Designing an antibody Fv against a DUF1330 domain-containing protein

The target is a DUF1330 domain-containing protein from Alphaproteobacteria: MAKGYMVVHLNVTDPEQFERYREKVPATIAKYGGRYLVRGGAMETMEGDELPPRTVMLEFDSVEQAKAWYTSPEYQEIIGLRLGASTGQAQIVEGID

The starting Fv, numbered sequentially along each chain: VH: QVQLVQSGAEVKKPGSSVKVSCKASGGSIKYLLISWVRQAPGQGLEWMGWIFPLKGKTNYAQKFQGRVIITADESSNTAYMELNSLKSEDTAVYYCAKGAFLFSFNSGSVKLLYFFIWGQGTMVTVSS VL: DIVLTQTPLSLPVSLGDQASISCRSSQSLVKIGGKVLLHWYLQKPGQSPKLLIYKVSYRFSGVPDRFSGSGSGTDFTLKISRVEAEDLGVYFCSQSSDDSPYTFGAGTKLELK

Folding the sequences together gives this model.
């Protein structure tokens, strides 16, 4: 079964509030079987327009599990903290497995 | 966890207005999507609209467009629903509720999913 | 508007019975990406509605596993495997698949016979 990936590029606009989000979000990810592959690692633009500088990549057992996490009450309780402390883009992408 | 506490019951005359409050605790109203849903006595539920204060966005059901104003005040951590030109058929319990949602930074669109925290309700009676 | 038709409107039961409540949509709730945004709420006497099941089949936190939701397209079902006294009240289905407007079923009253 192909894995599901959450790929996020963020520009953090309020670092103190973002930290409160960062403290809470791992528990929600773990509850839905997700794991971090990238959590704010260094980034270099190789081609095209620069993306927002903070990259997060999560791996879930499936696209459906990634969606289940994102729309869950647990994550939705805290999503406002991220939306208020950052801008950017997020996508769920199907893996090749 | 966020809690929502609403203002007390009101009795109003036809043609007047009502403003119901919904105070949040355990979190800032700024980051919540707050919907208003009403229930006439012995009837089902009817969605009226929502506000997302963080992005300054509102959405009103077509039926209430032009009569309802939904606002939020961050300093008092309170959302408000004002319904104008009241009629007897507006007699109902009015609920505020926190919604789960999707947000698009590119389009600024908000997609409501479901309601998972509800206020206790406010009875509004419209009678001569 | 998407109309949700619930049957039955009243469901008398004895404690321990199985119960089944139907919600039928006037049009398919399947959207691009396969998401179905059909939800169930319970309103106990004198209380506000409470979320029971979201997205057809996901139980909200604290909801016992005797509650299950199923369905697709236009036909959805809520089942209670063994009714308990705390389950009595009015059950509403709701859809958020269409924004224009969000709608609810008329309710099914689960009551002791």
């Amino acid at each position: 079964m192909a894995k599901g990936y959450m790929v996020v590029h963020l520009n953090v606009t309020d670092p103190e509030q973002f930290e409160r989000y960062r403290e809470k979000v791992p528990a929600t990810i773990a509850k839905y079987g997700g794991r971090y592959l990238v959590r704010g690692g260094a980034m270099e633009t190789m081609e095209g327009d620069e993306l927002p500088p903070r990259t997060v990549m999560l791996e879930f057992d499936s696209v459906e599990q990634a969606k289940a996490w994102y729309t869950s009450p647990e994550y939705q309780e805290i999503i406002g903290l991220r939306l208020g402390a950052s801008t950017g883009q997020a996508q769920i992408v199907e893996g090749i497995d | 966890q966020v809690q929502l506490v609403q203002s007390g019951a009101e009795v109003k005359k036809p043609g007047s207005s009502v403003k119901v409050s919904c105070k949040a605790s355990g979190g800032s109203i700024k980051y919540l999507l707050i919907s208003w849903v009403r229930q006439a006595p012995g009837q089902g539920l009817e969605w009226m609209g929502w506000i997302f204060p963080l992005k300054g966005k509102t959405n009103y059901a077509q039926k209430f467009q032009g009569r309802v104003i939904i606002t939020a005040d961050e300093s008092s951590n309170t959302a408000y629903m004002e319904l104008n030109s009241l009629k007897s058929e507006d007699t109902a319990v009015y609920y505020c509720a926190k919604g789960a949602f999707l947000f698009s930074f590119n389009s600024g669109s908000v997609k409501l999913l479901y309601f998972f925290i509800w206020g206790q309700g406010t009875m509004v009676t419209v009678s001569s | 508007d998407i109309v949700l038709t619930q049957t039955p409107l009243s469901l008398p039961v004895s404690l321990g019975d199985q119960a089944s409540i139907s919600c039928r949509s006037s049009q398919s709730l399947v959207k691009i990406g396969g998401k179905v945004l059909l939800h169930w709420y319970l309103q106990k006497p004198g209380q506000s509605p409470k979320l029971l099941i979201y997205k057809v089949s996901y139980r909200f936190s604290g909801v016992p596993d005797r509650f299950s939701g199923s369905g697709s397209g236009t036909d959805f079902t809520l089942k209670i495997s063994r009714v308990e006294a705390e389950d009595l009240g009015v059950y509403f289905c709701s859809q958020s698949s269409d924004d224009s407007p969000y709608t609810f079923g008329a309710g099914t009253k689960l009551e002791l016979k």

All structures and binding effects here are predicted by computation, not measured in a laboratory.

1. The predicted binding call for heavy-chain F105E + N106R + F116W is no real change from the starting design. Phe105 packs against target Leu83 and Thr87, whereas glutamate only grazes Thr87 and Gly88. The larger Trp116 keeps target Pro73 and Gln76 and adds Glu77, while position 106 makes no stable contact either way. A loss and a gain may be cancelling. The starting design remains the current lead.

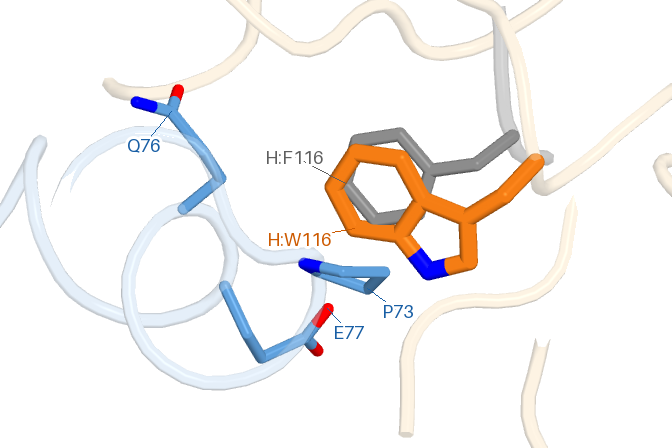
Heavy-chain F116W beside target Pro73, Gln76 and Glu77, with the old side chain gray, the new one orange and target residues blue. Here and below, any dashes link polar atoms that lie close in one sampled model; the description keeps to bonds found in a majority of the models.

2. With heavy-chain N106D + light-chain Y54V, predicted association seems to deteriorate sharply, and the complex cannot be placed reliably. In the current lead, framework Tyr54 lies against target Pro73, while Asn106 has no lasting contact. Aromatic rings stack well on proline, so the short valine is the likelier culprit, though the swaps are not separated.

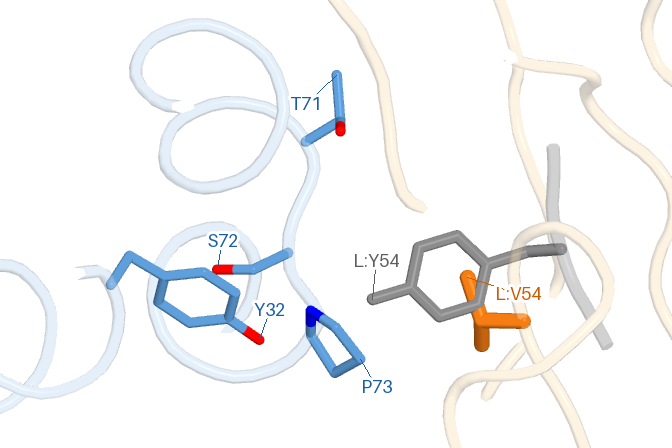
Light-chain Y54V near target Tyr32, Thr71, Ser72 and Pro73.

3. The modeled complex suggests that heavy-chain F52R + I117P greatly loosens binding, with no trustworthy pose. Phe52 only brushes target Leu83, and Ile117 only brushes target Glu77, so lost contacts explain little. A charge near a hydrophobic patch, or a proline constraining the base of CDR-H3, could be responsible.

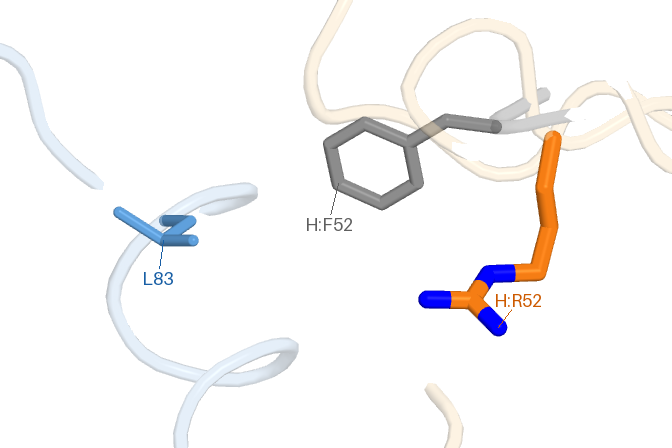
Heavy-chain F52R near target Leu83.

4. The heavy-chain Y31L + light-chain G33I variant gains predicted affinity and becomes the current lead. In CDR-H1, Leu31 keeps the tyrosine's packing on target Gly80 and Leu81 but gives up its hydrogen bond and packing with Gln17. In CDR-L1, Gly33 hardly reaches target Lys67, whereas isoleucine rests on both Lys67 and Thr71. Heavy-chain Lys98 also gains a hydrogen bond to the backbone of target Glu77. The added nonpolar surface plausibly helps.

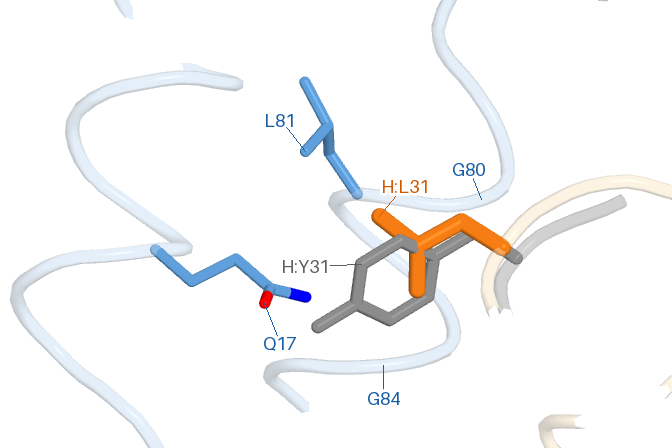
Heavy-chain Y31L with target Gln17, Gly80, Leu81 and Gly84.

5. For heavy-chain L54F + F105L + light-chain Y54V, the prediction is a large decrease in binding, without a dependable pose. All three original residues pack on the target: heavy-chain Leu54 on Leu83 and Gly84, Phe105 on Leu83 and Thr87, and light-chain Tyr54 on Pro73. Y54V recurs from design 2 with the same result, which strengthens the suspicion without proving it.

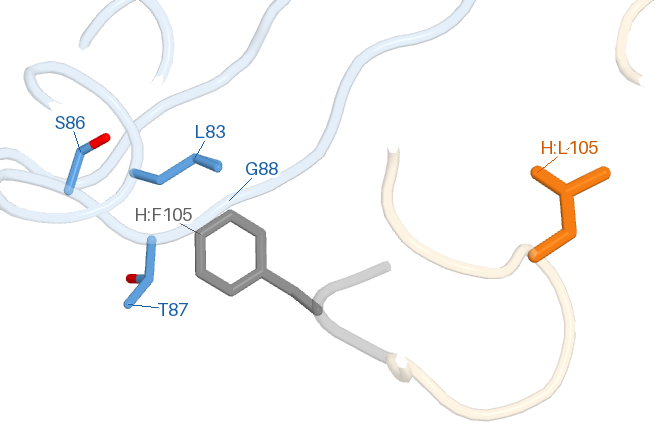
Heavy-chain F105L, overlaid on the earlier design's pose, with target Leu83, Ser86, Thr87 and Gly88.

6. The computed call for heavy-chain L31K + A100R is a large loss, and no convincing complex emerges. In the current lead, Leu31 covers target Gly80 and Leu81, and Ala100 in CDR-H3 sits against target Gln76. Both swaps put long, charged side chains into packed positions, where crowding and the cost of shedding water may count against them.

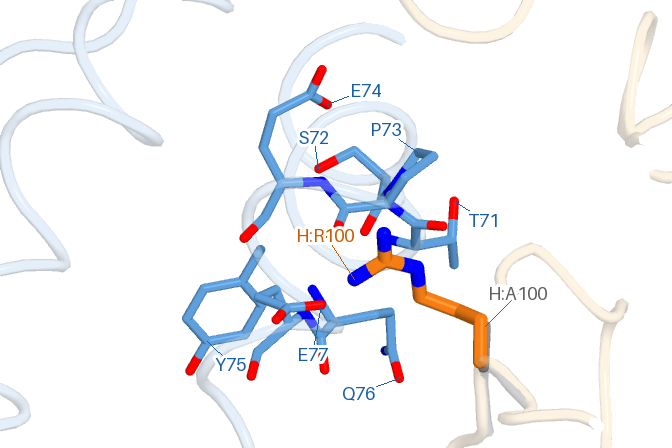
Heavy-chain A100R, overlaid on the earlier design's pose, beside target residues Thr71 to Glu77.

7. With light-chain K35L + V56A, predicted association seems to improve greatly, and this design becomes the current lead. Lys35 only skims target Glu64, while leucine packs on target Lys67, a contact that light-chain Ile33 now gives up. Heavy-chain Phe105 also reaches target Gly88. Position 56 has no stable contact before or after. Leucine may suit the hydrocarbon stem of Lys67 and remove a repulsion between lysines, although an indirect effect of Ala56 cannot be excluded.

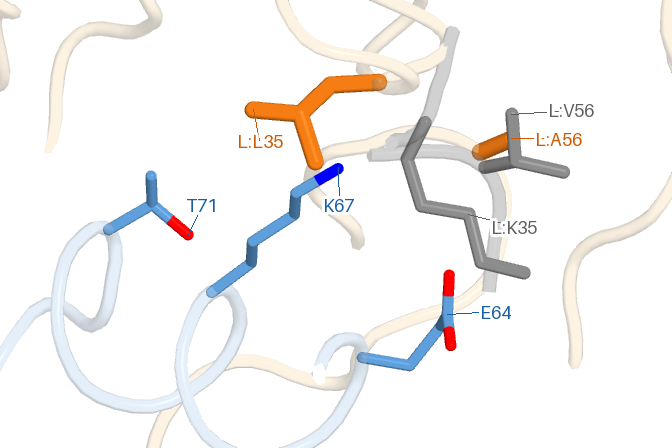
Light-chain K35L + V56A with target Glu64, Lys67 and Thr71.

8. The modeled complex suggests that heavy-chain L54Y + L102A loosens binding considerably. Tyr54 keeps target Leu83 but loses Gly84, and Ala102 still touches target Tyr70, though with a much smaller side chain. Heavy-chain Leu31 shifts from target Leu81 toward Leu83 and Gly84, and Phe105 leaves Thr87. Light-chain Tyr54 gains a hydrogen bond to target Tyr32, which does not rescue the design. The two leucines may provide a closer fit than their replacements.

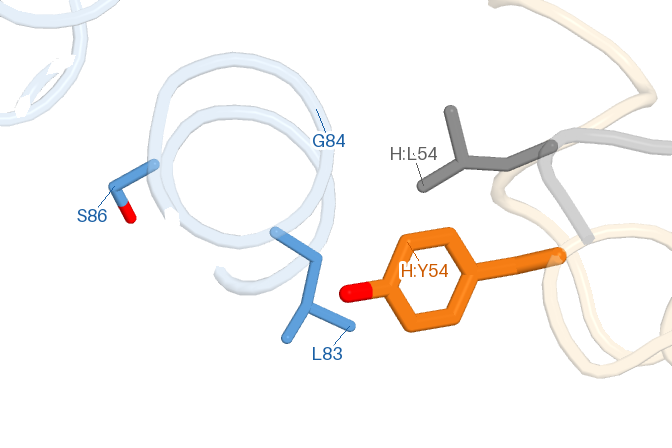
Heavy-chain L54Y with target Leu83, Gly84 and Ser86.

9. The heavy-chain I117H + light-chain Y58W + F60R variant gains predicted affinity and takes over as the current lead. In CDR-L2, Tyr58 touches only target Ala68, whereas the broader tryptophan spans Glu64, Gln65 and Ala68. Arg60 largely gives up the phenylalanine's packing on target Pro73, and His117 loses a marginal touch on Glu77. Light-chain Tyr54 adds packing on target Ser72 and light-chain Ser61 hydrogen-bonds to target Lys31, while heavy-chain Phe105 loses Gly88. Wider light-chain coverage may explain the gain, but no swap is isolated.

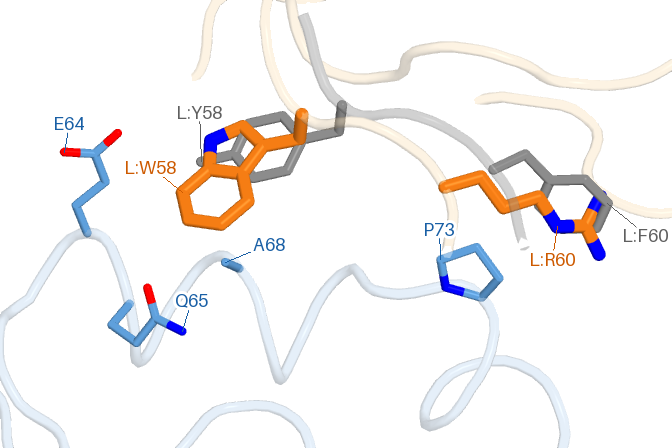
Light-chain Y58W + F60R with target Glu64, Gln65, Ala68 and Pro73.

10. For heavy-chain F101S + F105Q + Y114V, predicted binding decreases steeply and the pose moves. Ser101 retains the backbone hydrogen bond to target Gln76 but loses the ring's packing on Ile79 and Leu83. Val114 loses both the hydrogen bond to the target Thr71 backbone and the packing on Pro73. Gln105 preserves its packing and adds a bond to the target Ser86 backbone, so the other two swaps look more suspect. Heavy-chain Phe116 and light-chain Leu35 lose contacts as well.

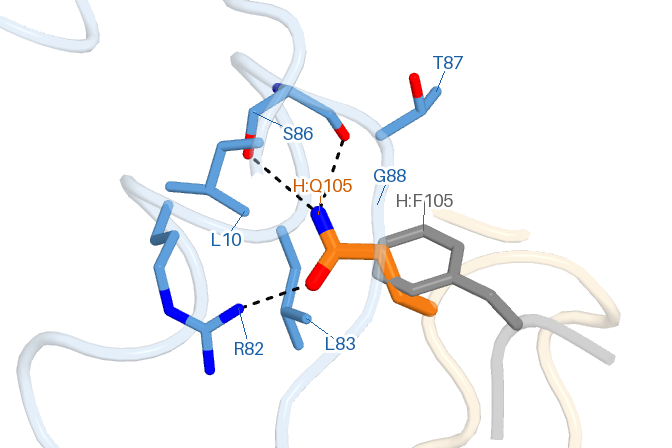
Heavy-chain F105Q with target Leu83, Ser86, Thr87 and Gly88 among its surroundings.

11. The predicted call for heavy-chain L31Y + light-chain G34D is essentially no change, so the current lead stays. Tyr31 keeps target Gly80 and Leu81 and recovers packing on Gln17. Asp34, like glycine, scarcely meets target Lys67, and no salt bridge forms. Heavy-chain position 31 appears to accept either leucine or tyrosine, which hints that G33I mattered more in design 4.

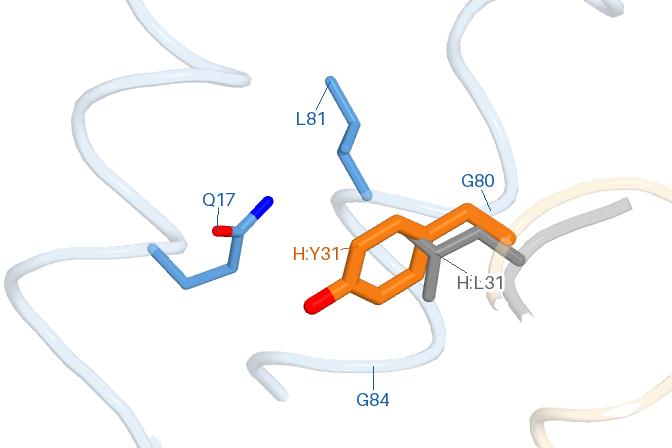
Heavy-chain L31Y with target Gln17, Gly80, Leu81 and Gly84.

12. With heavy-chain F105V + L113N + light-chain Y54F, predicted association seems to deteriorate badly. Val105 no longer reaches target Leu83 and Thr87, and Asn113 loses the leucine's packing on Thr71. Light-chain Phe54 still lies on target Ser72 and Pro73, but lacks the hydroxyl to bond with Tyr32. New heavy-chain contacts from Lys98 and His117 to target Glu77 do not compensate. With losses at all three positions, the blame cannot be assigned.

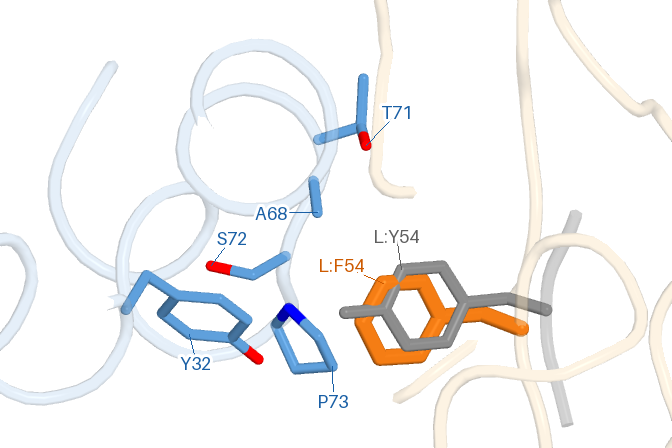
Light-chain Y54F with target Tyr32, Ala68, Thr71, Ser72 and Pro73.

13. The modeled complex suggests that heavy-chain A100F + F103Y loosens binding substantially. Tyr103 packs on target Leu83 just as phenylalanine does. Phe100 extends beyond the alanine's contact with target Gln76 to Pro73 and Glu77, but heavy-chain Phe116 loses Gln76 and Glu77, and Phe101 loses Ile79. The new ring apparently displaces its neighbors, so extra contacts at one position can cost the loop as a whole.

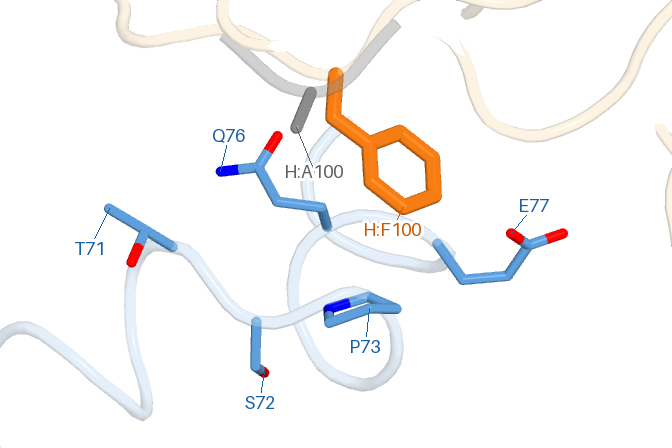
Heavy-chain A100F with target Thr71, Ser72, Pro73, Gln76 and Glu77.

14. The heavy-chain F101N + light-chain I33Y variant loses predicted affinity. Light-chain position 33 makes a backbone hydrogen bond to target Lys67 with either residue. Asn101 likewise keeps its backbone bond to target Gln76, but the packing on Ile79 and Leu83 disappears. As in design 10, a small polar side chain seems a poor substitute for a ring on this hydrophobic patch.

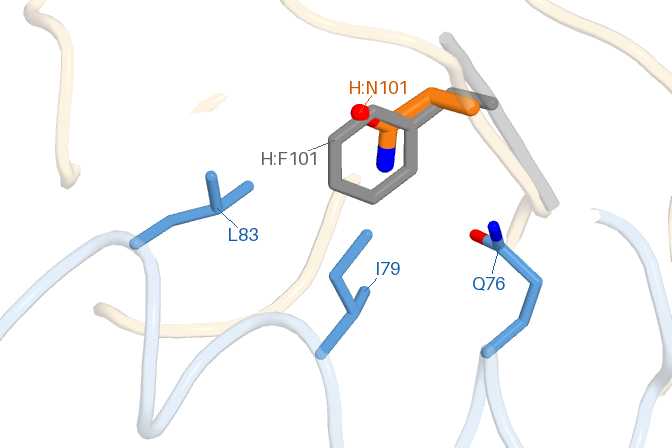
Heavy-chain F101N with target Gln76, Ile79 and Leu83.

15. For heavy-chain F103Y + light-chain W58T + R60Q, predicted binding is about the same, and the current lead is kept. Tyr103 stays on target Leu83, and Gln60, like arginine, only brushes Pro73. Thr58 loses all the tryptophan's packing on target Glu64, Gln65 and Ala68, so the contacts do not explain why the prediction holds. This cautions against crediting Trp58 for design 9. The apparent tolerance of F103Y also points toward A100F as the problem in design 13.

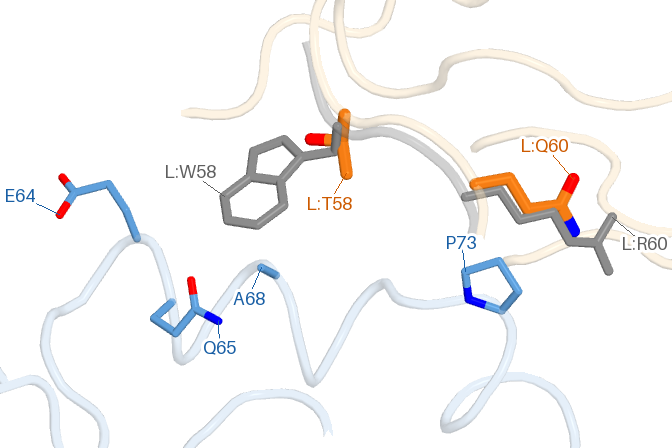
Light-chain W58T + R60Q with target Glu64, Gln65, Ala68 and Pro73.

16. The computed call for heavy-chain K98S + Y114D + light-chain L35Q is a large loss. Ser98 forfeits the lysine's salt bridge to target Glu77, and Asp114 forfeits the tyrosine's hold on Thr71 and Pro73. Gln35 keeps its packing on target Lys67 and adds a hydrogen bond to Glu64, while light-chain Trp58 loses Glu64. The heavy-chain losses probably dominate, despite new contacts from heavy-chain Val2 and His117 to target Glu77.

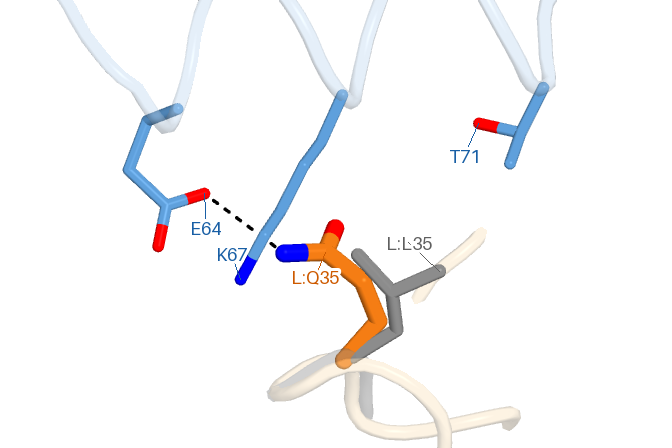
Light-chain L35Q with target Glu64, Lys67 and Thr71.

Design 9 is the best overall, with a confidently modeled interface and far better predicted binding than the start. It carries heavy-chain Y31L + I117H and light-chain G33I + K35L + V56A + Y58W + F60R.

Its sequence is: VH: QVQLVQSGAEVKKPGSSVKVSCKASGGSIKLLLISWVRQAPGQGLEWMGWIFPLKGKTNYAQKFQGRVIITADESSNTAYMELNSLKSEDTAVYYCAKGAFLFSFNSGSVKLLYFFHWGQGTMVTVSS VL: DIVLTQTPLSLPVSLGDQASISCRSSQSLVKIIGLVLLHWYLQKPGQSPKLLIYKASWRRSGVPDRFSGSGSGTDFTLKISRVEAEDLGVYFCSQSSDDSPYTFGAGTKLELK

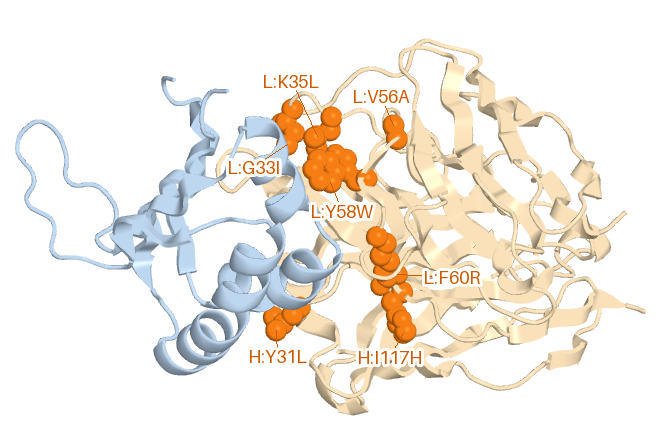
The whole final complex, with the target pale blue, the binder pale orange and side chains that differ from the start shown as orange spheres.

What does this target want from a binder? The predictions favor hydrophobic cover of its helical surface, supported by a few polar contacts, though every inference comes from combined swaps. On the heavy chain, they favor Phe101 on target Ile79 and Leu83, an aromatic at 103, and leucine or tyrosine at 31. Leucines at 54, 102 and 113 are best retained, against target Leu83, Tyr70 and Thr71 respectively. Tyr114 provides a ring for target Pro73 and a hydrogen bond to Thr71, Phe116 adds packing nearby, and Lys98 supplies a positive charge for Glu77. Position 100 should stay small. The need for Phe105 is less certain, since one design tolerates glutamate there.

On the light chain, the predictions favor Tyr54 against target Pro73 and Tyr32, and Ile33 and Leu35 beside target Lys67, with Ala56 accompanying the largest gain. Positions 34, 58 and 60 appear more permissive. The swaps to avoid are those that add bulk at heavy-chain 100, remove the rings at heavy-chain 101 and 114 or light-chain 54, or trade established packing and the Glu77 salt bridge for a new hydrogen bond elsewhere.